# Substitution by substitution: a nanobody against a DUF2442 protein

The target is a DUF2442 domain-containing protein from Gammaproteobacteria, possibly a single domain of it: MIKIIRIEPLEGKLLRLYFSDASHGDYDLQPLIARHTELVQPLTDDNYFKRCYLELGALCWPNGLELSPANIHRKLAERQLLRYEEKVA

The starting binder is a 118-residue nanobody (VHH): EVQLVESGGGVVQPGRSLRLSCAASGFSISDYTMHWVRQAPGKGLEWIGNIRPSGYTRYNPSLKSLVTISRDDSTNTLYLQMNSLRAEDTAIYYCARRSLYNEKPDYWGKGTLVTVSS

A model of the two together, with the target as the first chain:
Amino acid sequence: MIKIIRIEPLEGKLLRLYFSDASHGDYDLQPLIARHTELVQPLTDDNYFKRCYLELGALCWPNGLELSPANIHRKLAERQLLRYEEKVA
Amino acid sequence: EVQLVESGGGVVQPGRSLRLSCAASGFSISDYTMHWVRQAPGKGLEWIGNIRPSGYTRYNPSLKSLVTISRDDSTNTLYLQMNSLRAEDTAIYYCARRSLYNEKPDYWGKGTLVTVSS
């Protein structure tokens, strides 16, 4: 089961997400925000955007927005945006 | 700066209810996922449940019918309501704060002892 294990906020609406398979990728939230739905509208504020958190490996915001880690991982893989880190002991 | 202080523990008879408190300072309790965890004598840690910034709660399935987690944002206090207590509920009960950007606890309380004894 693919899960997000760590979030690293970058510039703009970009989040570096680290996955349970030792991959990571930079996920751009701007396309989701551009849908202008009620749940994503608060993400236009940078302070609120950075209040994201993990719950059972899913990417969440305080208003109840929850994004599937497997879905994000697949989208990054399809765009060749995943990097796999070599394990360091 | 960040502190979590549990209270409300003590000796209680089987079948009774007990409400534990966790007073938080140095941060707003509504900004973090907060957990209750317990450790029975000689056992490992057992997760009880959590409450998210959204207010949504999640529970250990084996305890779901016996416990309720709530918080009071105005007093910055987390609560654990436990019902129908049994001897097996004897444990040290801890509250913990989960880091935002990973799911690891970053601060723990000192714990409060609950002893269920007839």

The site spans target residues Ile4 to Ile7, Pro9, Lys50 to Gly57, Pro62 and Gly64, with Glu66 nearby. It mixes strands, loops and a little helix. Numbering is sequential along each chain and follows no antibody scheme.

All structures and binding changes here are computed predictions, not measurements. Each variant is compared with the parent sequence, meaning the best design so far.

## 1. L100I

Problem: How would L100I, in CDR3, change the interaction with the target?

Solution: It is predicted to weaken it greatly, so Leu100 stays. Leucine rests against target Tyr53 and shares a backbone hydrogen bond with target Leu54, while the variant cannot be placed reliably. Isoleucine branches nearer the backbone, which may distort the loop.

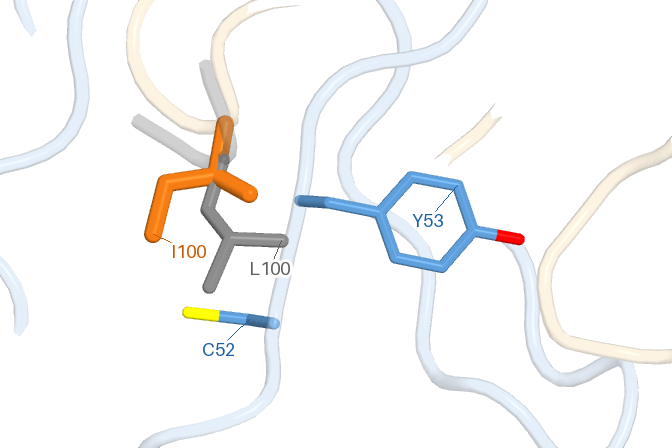
L100I beside target Cys52 and Tyr53, with the old side chain gray, the new one orange and target residues blue. Dashes in these pictures mark polar contacts in a single prediction; the text goes by what most predictions agree on, which may be fewer bonds.

## 2. N102T

Problem: Consider N102T in CDR3. Does it raise, lower or preserve binding?

Solution: It roughly preserves predicted binding and is not kept. Asparagine grazes target Ile5 and Leu54, whereas threonine leans on target Arg6. Among other shifts, binder Asn50 loses its hydrogen bond to target Glu55.

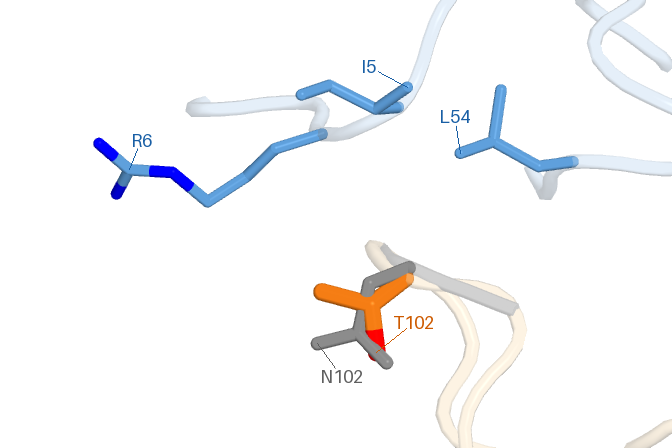
N102T beside target Ile5, Arg6 and Leu54.

## 3. P53V

Problem: Would P53V, in CDR2, tighten or loosen the grip?

Solution: Neither is expected, and proline stays. Both small nonpolar side chains sit against target Tyr53 and Pro62. Binder Asn50 and Arg52 lose some contacts at no evident cost.

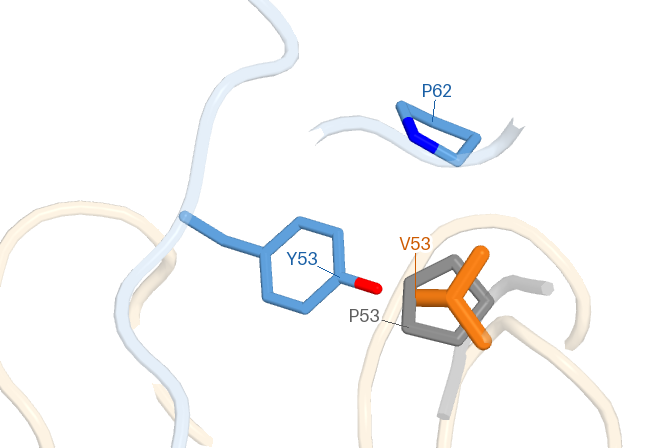
P53V beside target Tyr53 and Pro62.

## 4. R98E

Problem: If R98E were adopted in CDR3, would it be worth keeping?

Solution: No, predicted binding declines sharply. Arginine forms a hydrogen bond to the target's Leu54 backbone and a salt bridge with its Glu55. The variant finds no dependable binding position, plausibly because glutamate cannot donate that hydrogen bond and repels Glu55.

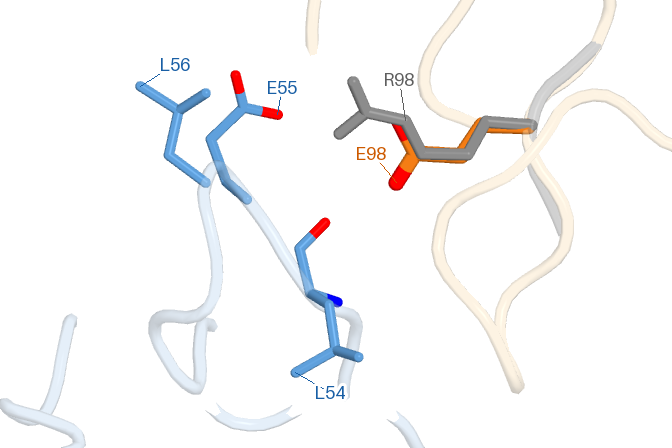
R98E laid onto the parent's pose, beside target Leu54, Glu55 and Leu56.

## 5. S54Y

Problem: Does S54Y, in CDR2, weaken the interaction?

Solution: No, the modelled interaction is essentially unaffected, and serine stays. Tyrosine lies against target Pro62 and Gly64, which serine only brushes, while binder Asn50 loses its hydrogen bond to target Glu55. The added packing brings no net gain.

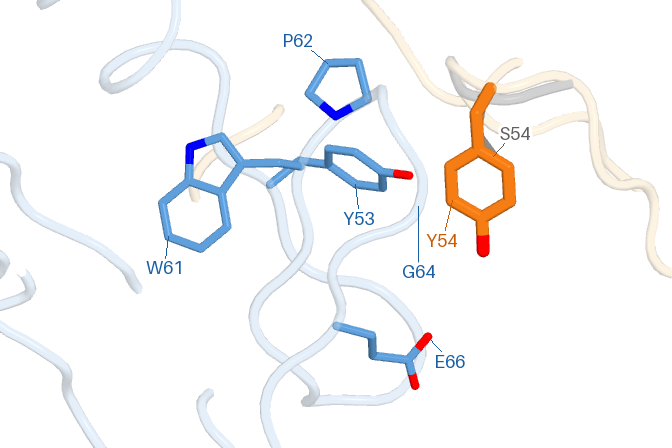
S54Y beside target Tyr53, Pro62 and Gly64.

## 6. Y101V

Problem: What does Y101V, in CDR3, do to affinity?

Solution: It lowers predicted affinity greatly and is dropped. Tyrosine nestles against target Ile7, Pro9 and Cys52 and hydrogen-bonds to the target backbone at Ile7 and Lys50. Valine yields no trustworthy complex and is probably too short to span this patch.

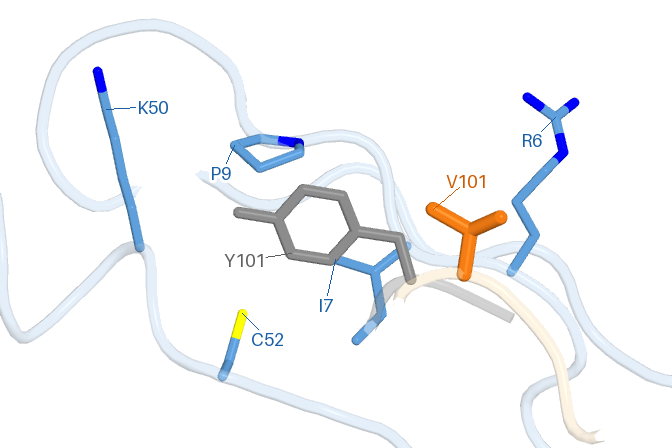
Y101V laid onto the parent's pose, beside target Ile7, Pro9, Lys50 and Cys52.

## 7. R98Q

Problem: How would R98Q, in CDR3, change the interaction?

Solution: It is predicted to strengthen it, and Gln98 enters the parent sequence. Glutamine keeps the hydrogen bond to the target's Leu54 backbone but gives up the Glu55 salt bridge. Binder Ser54 settles against target Pro62, and binder Leu100 leaves target Tyr53. Alongside R98E, this suggests that donating a hydrogen bond matters more here than positive charge.

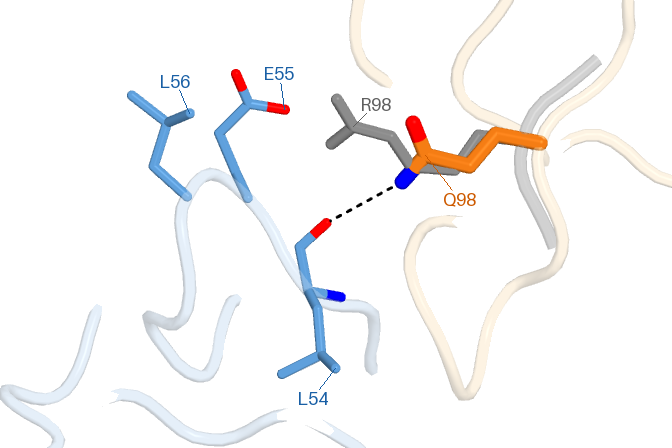
R98Q beside target Leu54, Glu55 and Leu56.

## 8. E103Y

Problem: Consider E103Y in CDR3. Does binding rise, fall or hold?

Solution: Predicted binding falls, so glutamate stays. Although close to the like-charged target Glu55, glutamate lies along target residues 54 to 56 and hydrogen-bonds to the backbone of target Leu56 and Gly57. Tyrosine keeps a bond to Gly57 and reaches target Ile4 and Ile5, which apparently does not make up for losing Leu56.

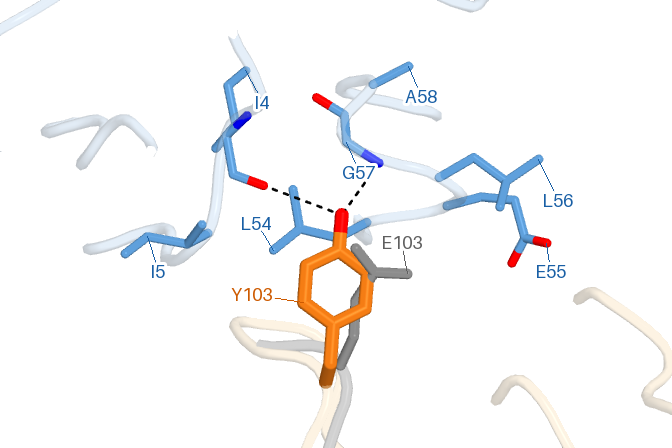
E103Y beside target Ile4, Ile5 and Leu54 through Ala58.

## 9. R52G

Problem: Would R52G, in CDR2, tighten or loosen the grip?

Solution: Likely neither, by prediction, and arginine stays. Glycine gives up packing against target Tyr53 and Glu55 and a salt bridge with target Glu66. These contacts look substantial but seem to contribute little overall.

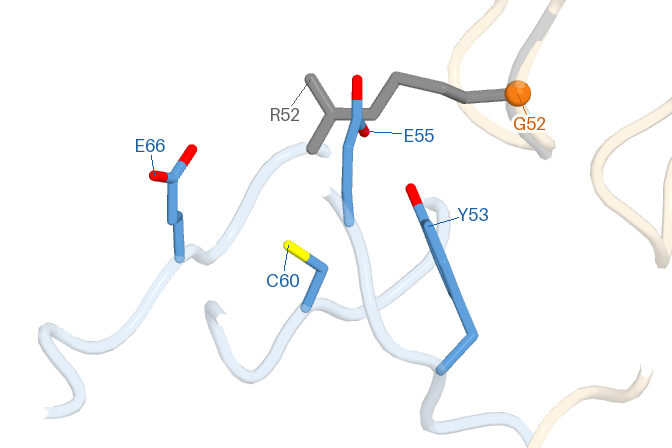
R52G beside target Tyr53, Glu55 and Glu66.

## 10. E103D

Problem: Would E103D, in CDR3, be worth keeping?

Solution: No, computed binding declines. Aspartate retains the charge but holds no lasting contact with the target. One carbon shorter, it probably cannot reach the backbone of target Leu56 and Gly57.

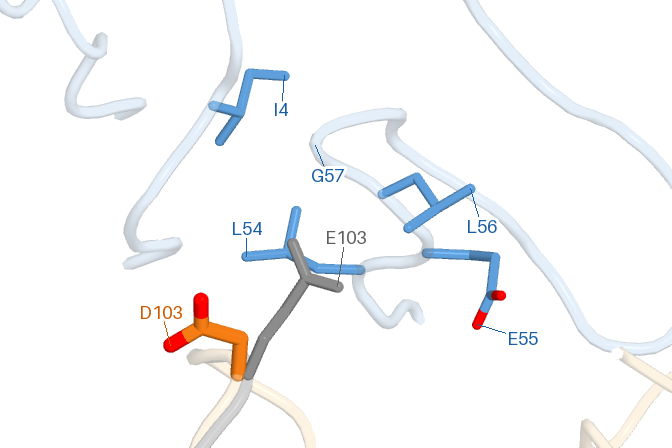
E103D beside target Leu54 through Gly57.

## 11. Y101W

Problem: Does Y101W, in CDR3, weaken the interaction?

Solution: Yes, the predicted loss is large, and tyrosine stays. Tryptophan keeps the contacts with target Ile7 and Pro9, but loses the hydrogen bond to target Lys50 and trades packing against target Cys52 for a bond to its backbone. Together with Y101V, this suggests that tyrosine's particular shape and hydroxyl suit the patch.

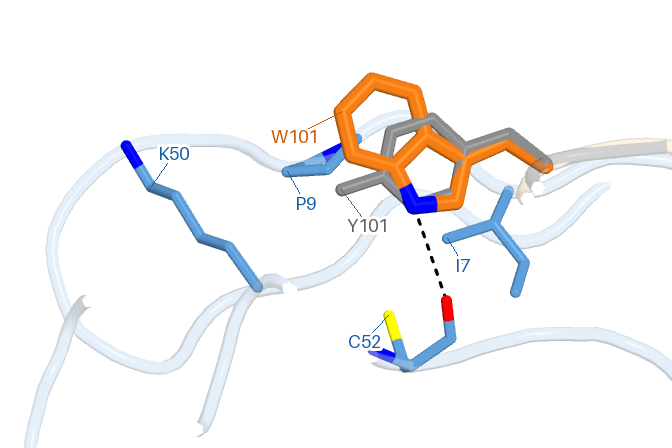
Y101W beside target Ile7, Pro9, Lys50 and Cys52.

## 12. E103Q

Problem: What does E103Q, in CDR3, do to affinity?

Solution: It lowers expected affinity and is dropped. Glutamine removes the like charge near target Glu55 and still bonds to target Gly57, but loses hold of target Leu56. A carboxylate may be the better acceptor for this loop's backbone NH groups.

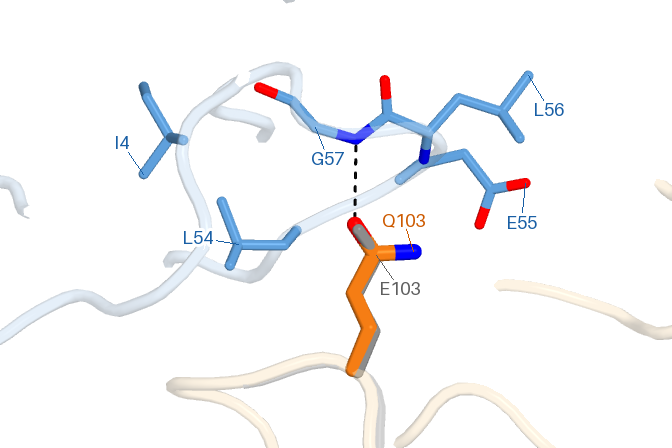
E103Q beside target Leu54 through Gly57.

## 13. E103K

Problem: How would E103K, in CDR3, change the interaction?

Solution: It is predicted to weaken it severely, so glutamate stays. No reliable binding arrangement emerges. Lysine might seem a natural partner for target Glu55, but its charged amine cannot accept hydrogen bonds, which is probably what the neighbouring backbone requires.

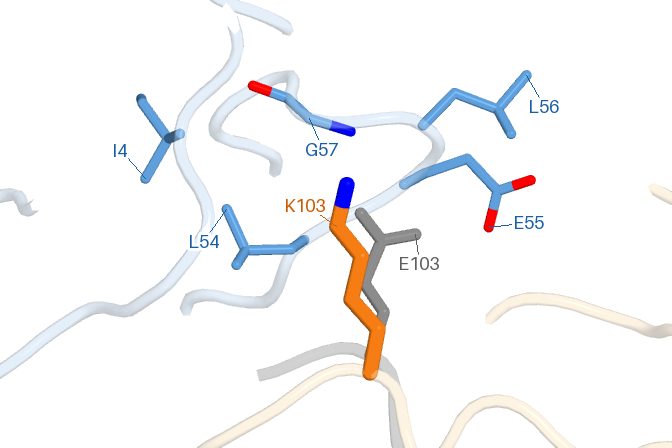
E103K laid onto the parent's pose, beside target Leu54 through Gly57.

## 14. N50Y

Problem: Consider N50Y in CDR2. Does it raise, lower or preserve binding?

Solution: It lowers modelled binding greatly and is dropped. Tyrosine hydrogen-bonds to target Glu55, which asparagine only skims in this parent, and binder Leu100 regains target Tyr53. However, binder Arg52 loses target Tyr53 and Glu66, and binder Ser54 loses target Pro62. Since R52G tolerates similar losses, the contacts do not explain the drop.

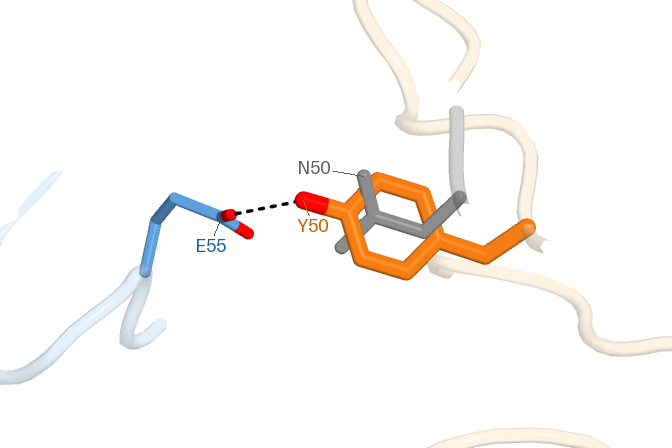
N50Y beside target Glu55.

## 15. T33S

Problem: Would T33S, in CDR1, tighten or loosen the grip?

Solution: It is predicted to tighten it, and Ser33 joins the parent sequence. Both residues make only glancing contact with target Tyr53 and Glu55, and binder Leu100 loses its backbone hydrogen bond to target Leu54. These contacts leave the gain unexplained.

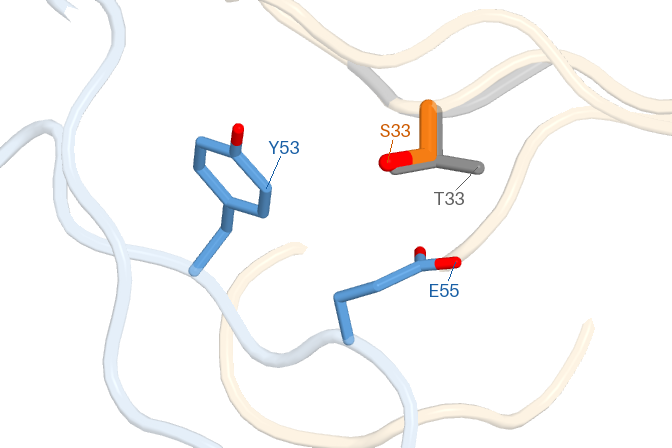
T33S beside target Tyr53 and Glu55.

## 16. Y56R

Problem: If Y56R were adopted in CDR2, would it be worth keeping?

Solution: Not especially; predicted binding barely changes, and tyrosine stays. Arginine replaces a faint contact at target Gly64 with a salt bridge to target Glu66. As with R52G, pairing with Glu66 appears to matter little.

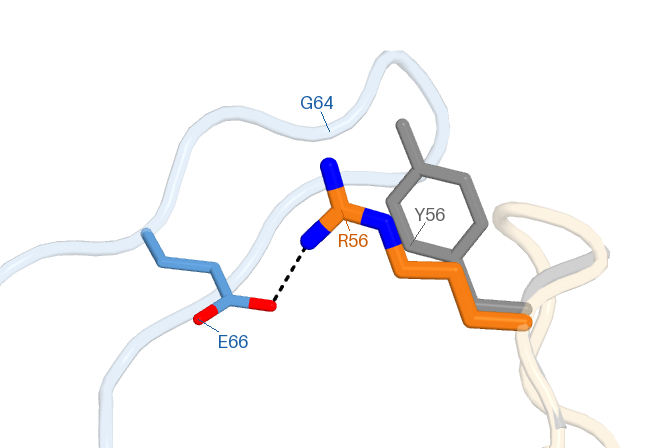
Y56R beside target Gly64 and Glu66.

## 17. L100Q

Problem: Does L100Q, in CDR3, weaken the interaction?

Solution: No, the modelled interaction tightens, and Gln100 enters the parent sequence. Leucine by now has no persistent target contact, whereas glutamine hydrogen-bonds to the backbone of target Lys50 and Cys52. It probably helps by adding a polar tip without isoleucine's branching near the backbone.

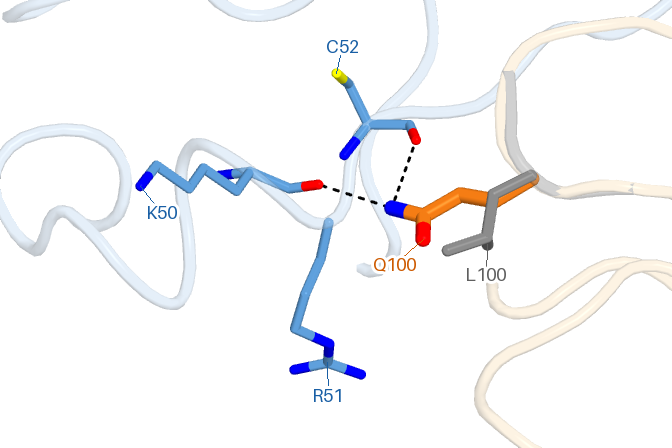
L100Q beside target Lys50, Arg51 and Cys52.

## 18. N102Q

Problem: What does N102Q, in CDR3, do to affinity?

Solution: It leaves predicted affinity about the same, and asparagine stays. Where asparagine brushes target Ile5 and Leu54, glutamine rests against target Arg6. As with threonine, that contact brings no clear benefit.

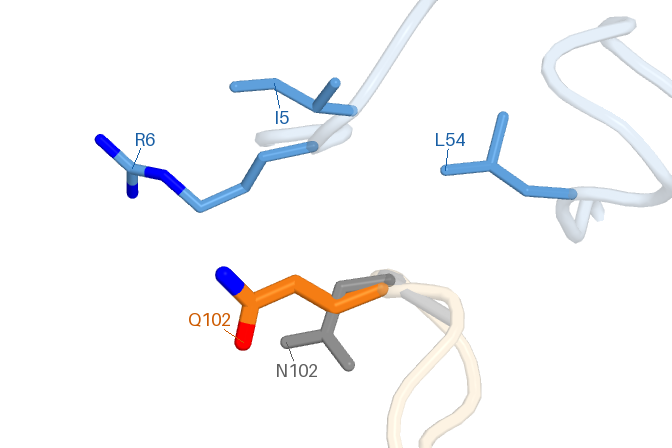
N102Q beside target Ile5, Arg6 and Leu54.

## What this target wants from a binder

The best design carries the substitutions T33S, R98Q and L100Q and is predicted to bind far better than the start: EVQLVESGGGVVQPGRSLRLSCAASGFSISDYSMHWVRQAPGKGLEWIGNIRPSGYTRYNPSLKSLVTISRDDSTNTLYLQMNSLRAEDTAIYYCARQSQYNEKPDYWGKGTLVTVSS

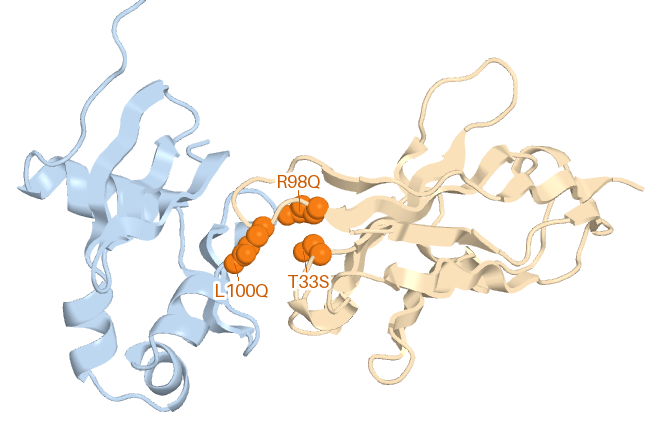
The final complex, with the target pale blue, the binder pale orange and the side chains changed by T33S, R98Q and L100Q as orange spheres.

The predictions favor a CDR3 that hydrogen-bonds to the target's backbone. Binder Gln98 offers a neutral amide to target Leu54, and binder Gln100 does so to target Lys50 and Cys52. Binder Tyr101 combines ring packing against target Ile7, Pro9 and Cys52 with backbone bonding, while binder Glu103 appears to have the length and carboxylate suited to target Leu56 and Gly57. In CDR1, serine is favored over threonine at 33, for unclear reasons.

Binder positions 52, 53, 54, 56 and 102 tolerate the substitutions tried, and the salt bridges from Arg52 and Arg98 appear dispensable. The predictions argue against tyrosine at 50, glutamate at 98, isoleucine at 100, valine or tryptophan at 101, and every tested replacement of Glu103, even those that relieve the like charge beside target Glu55.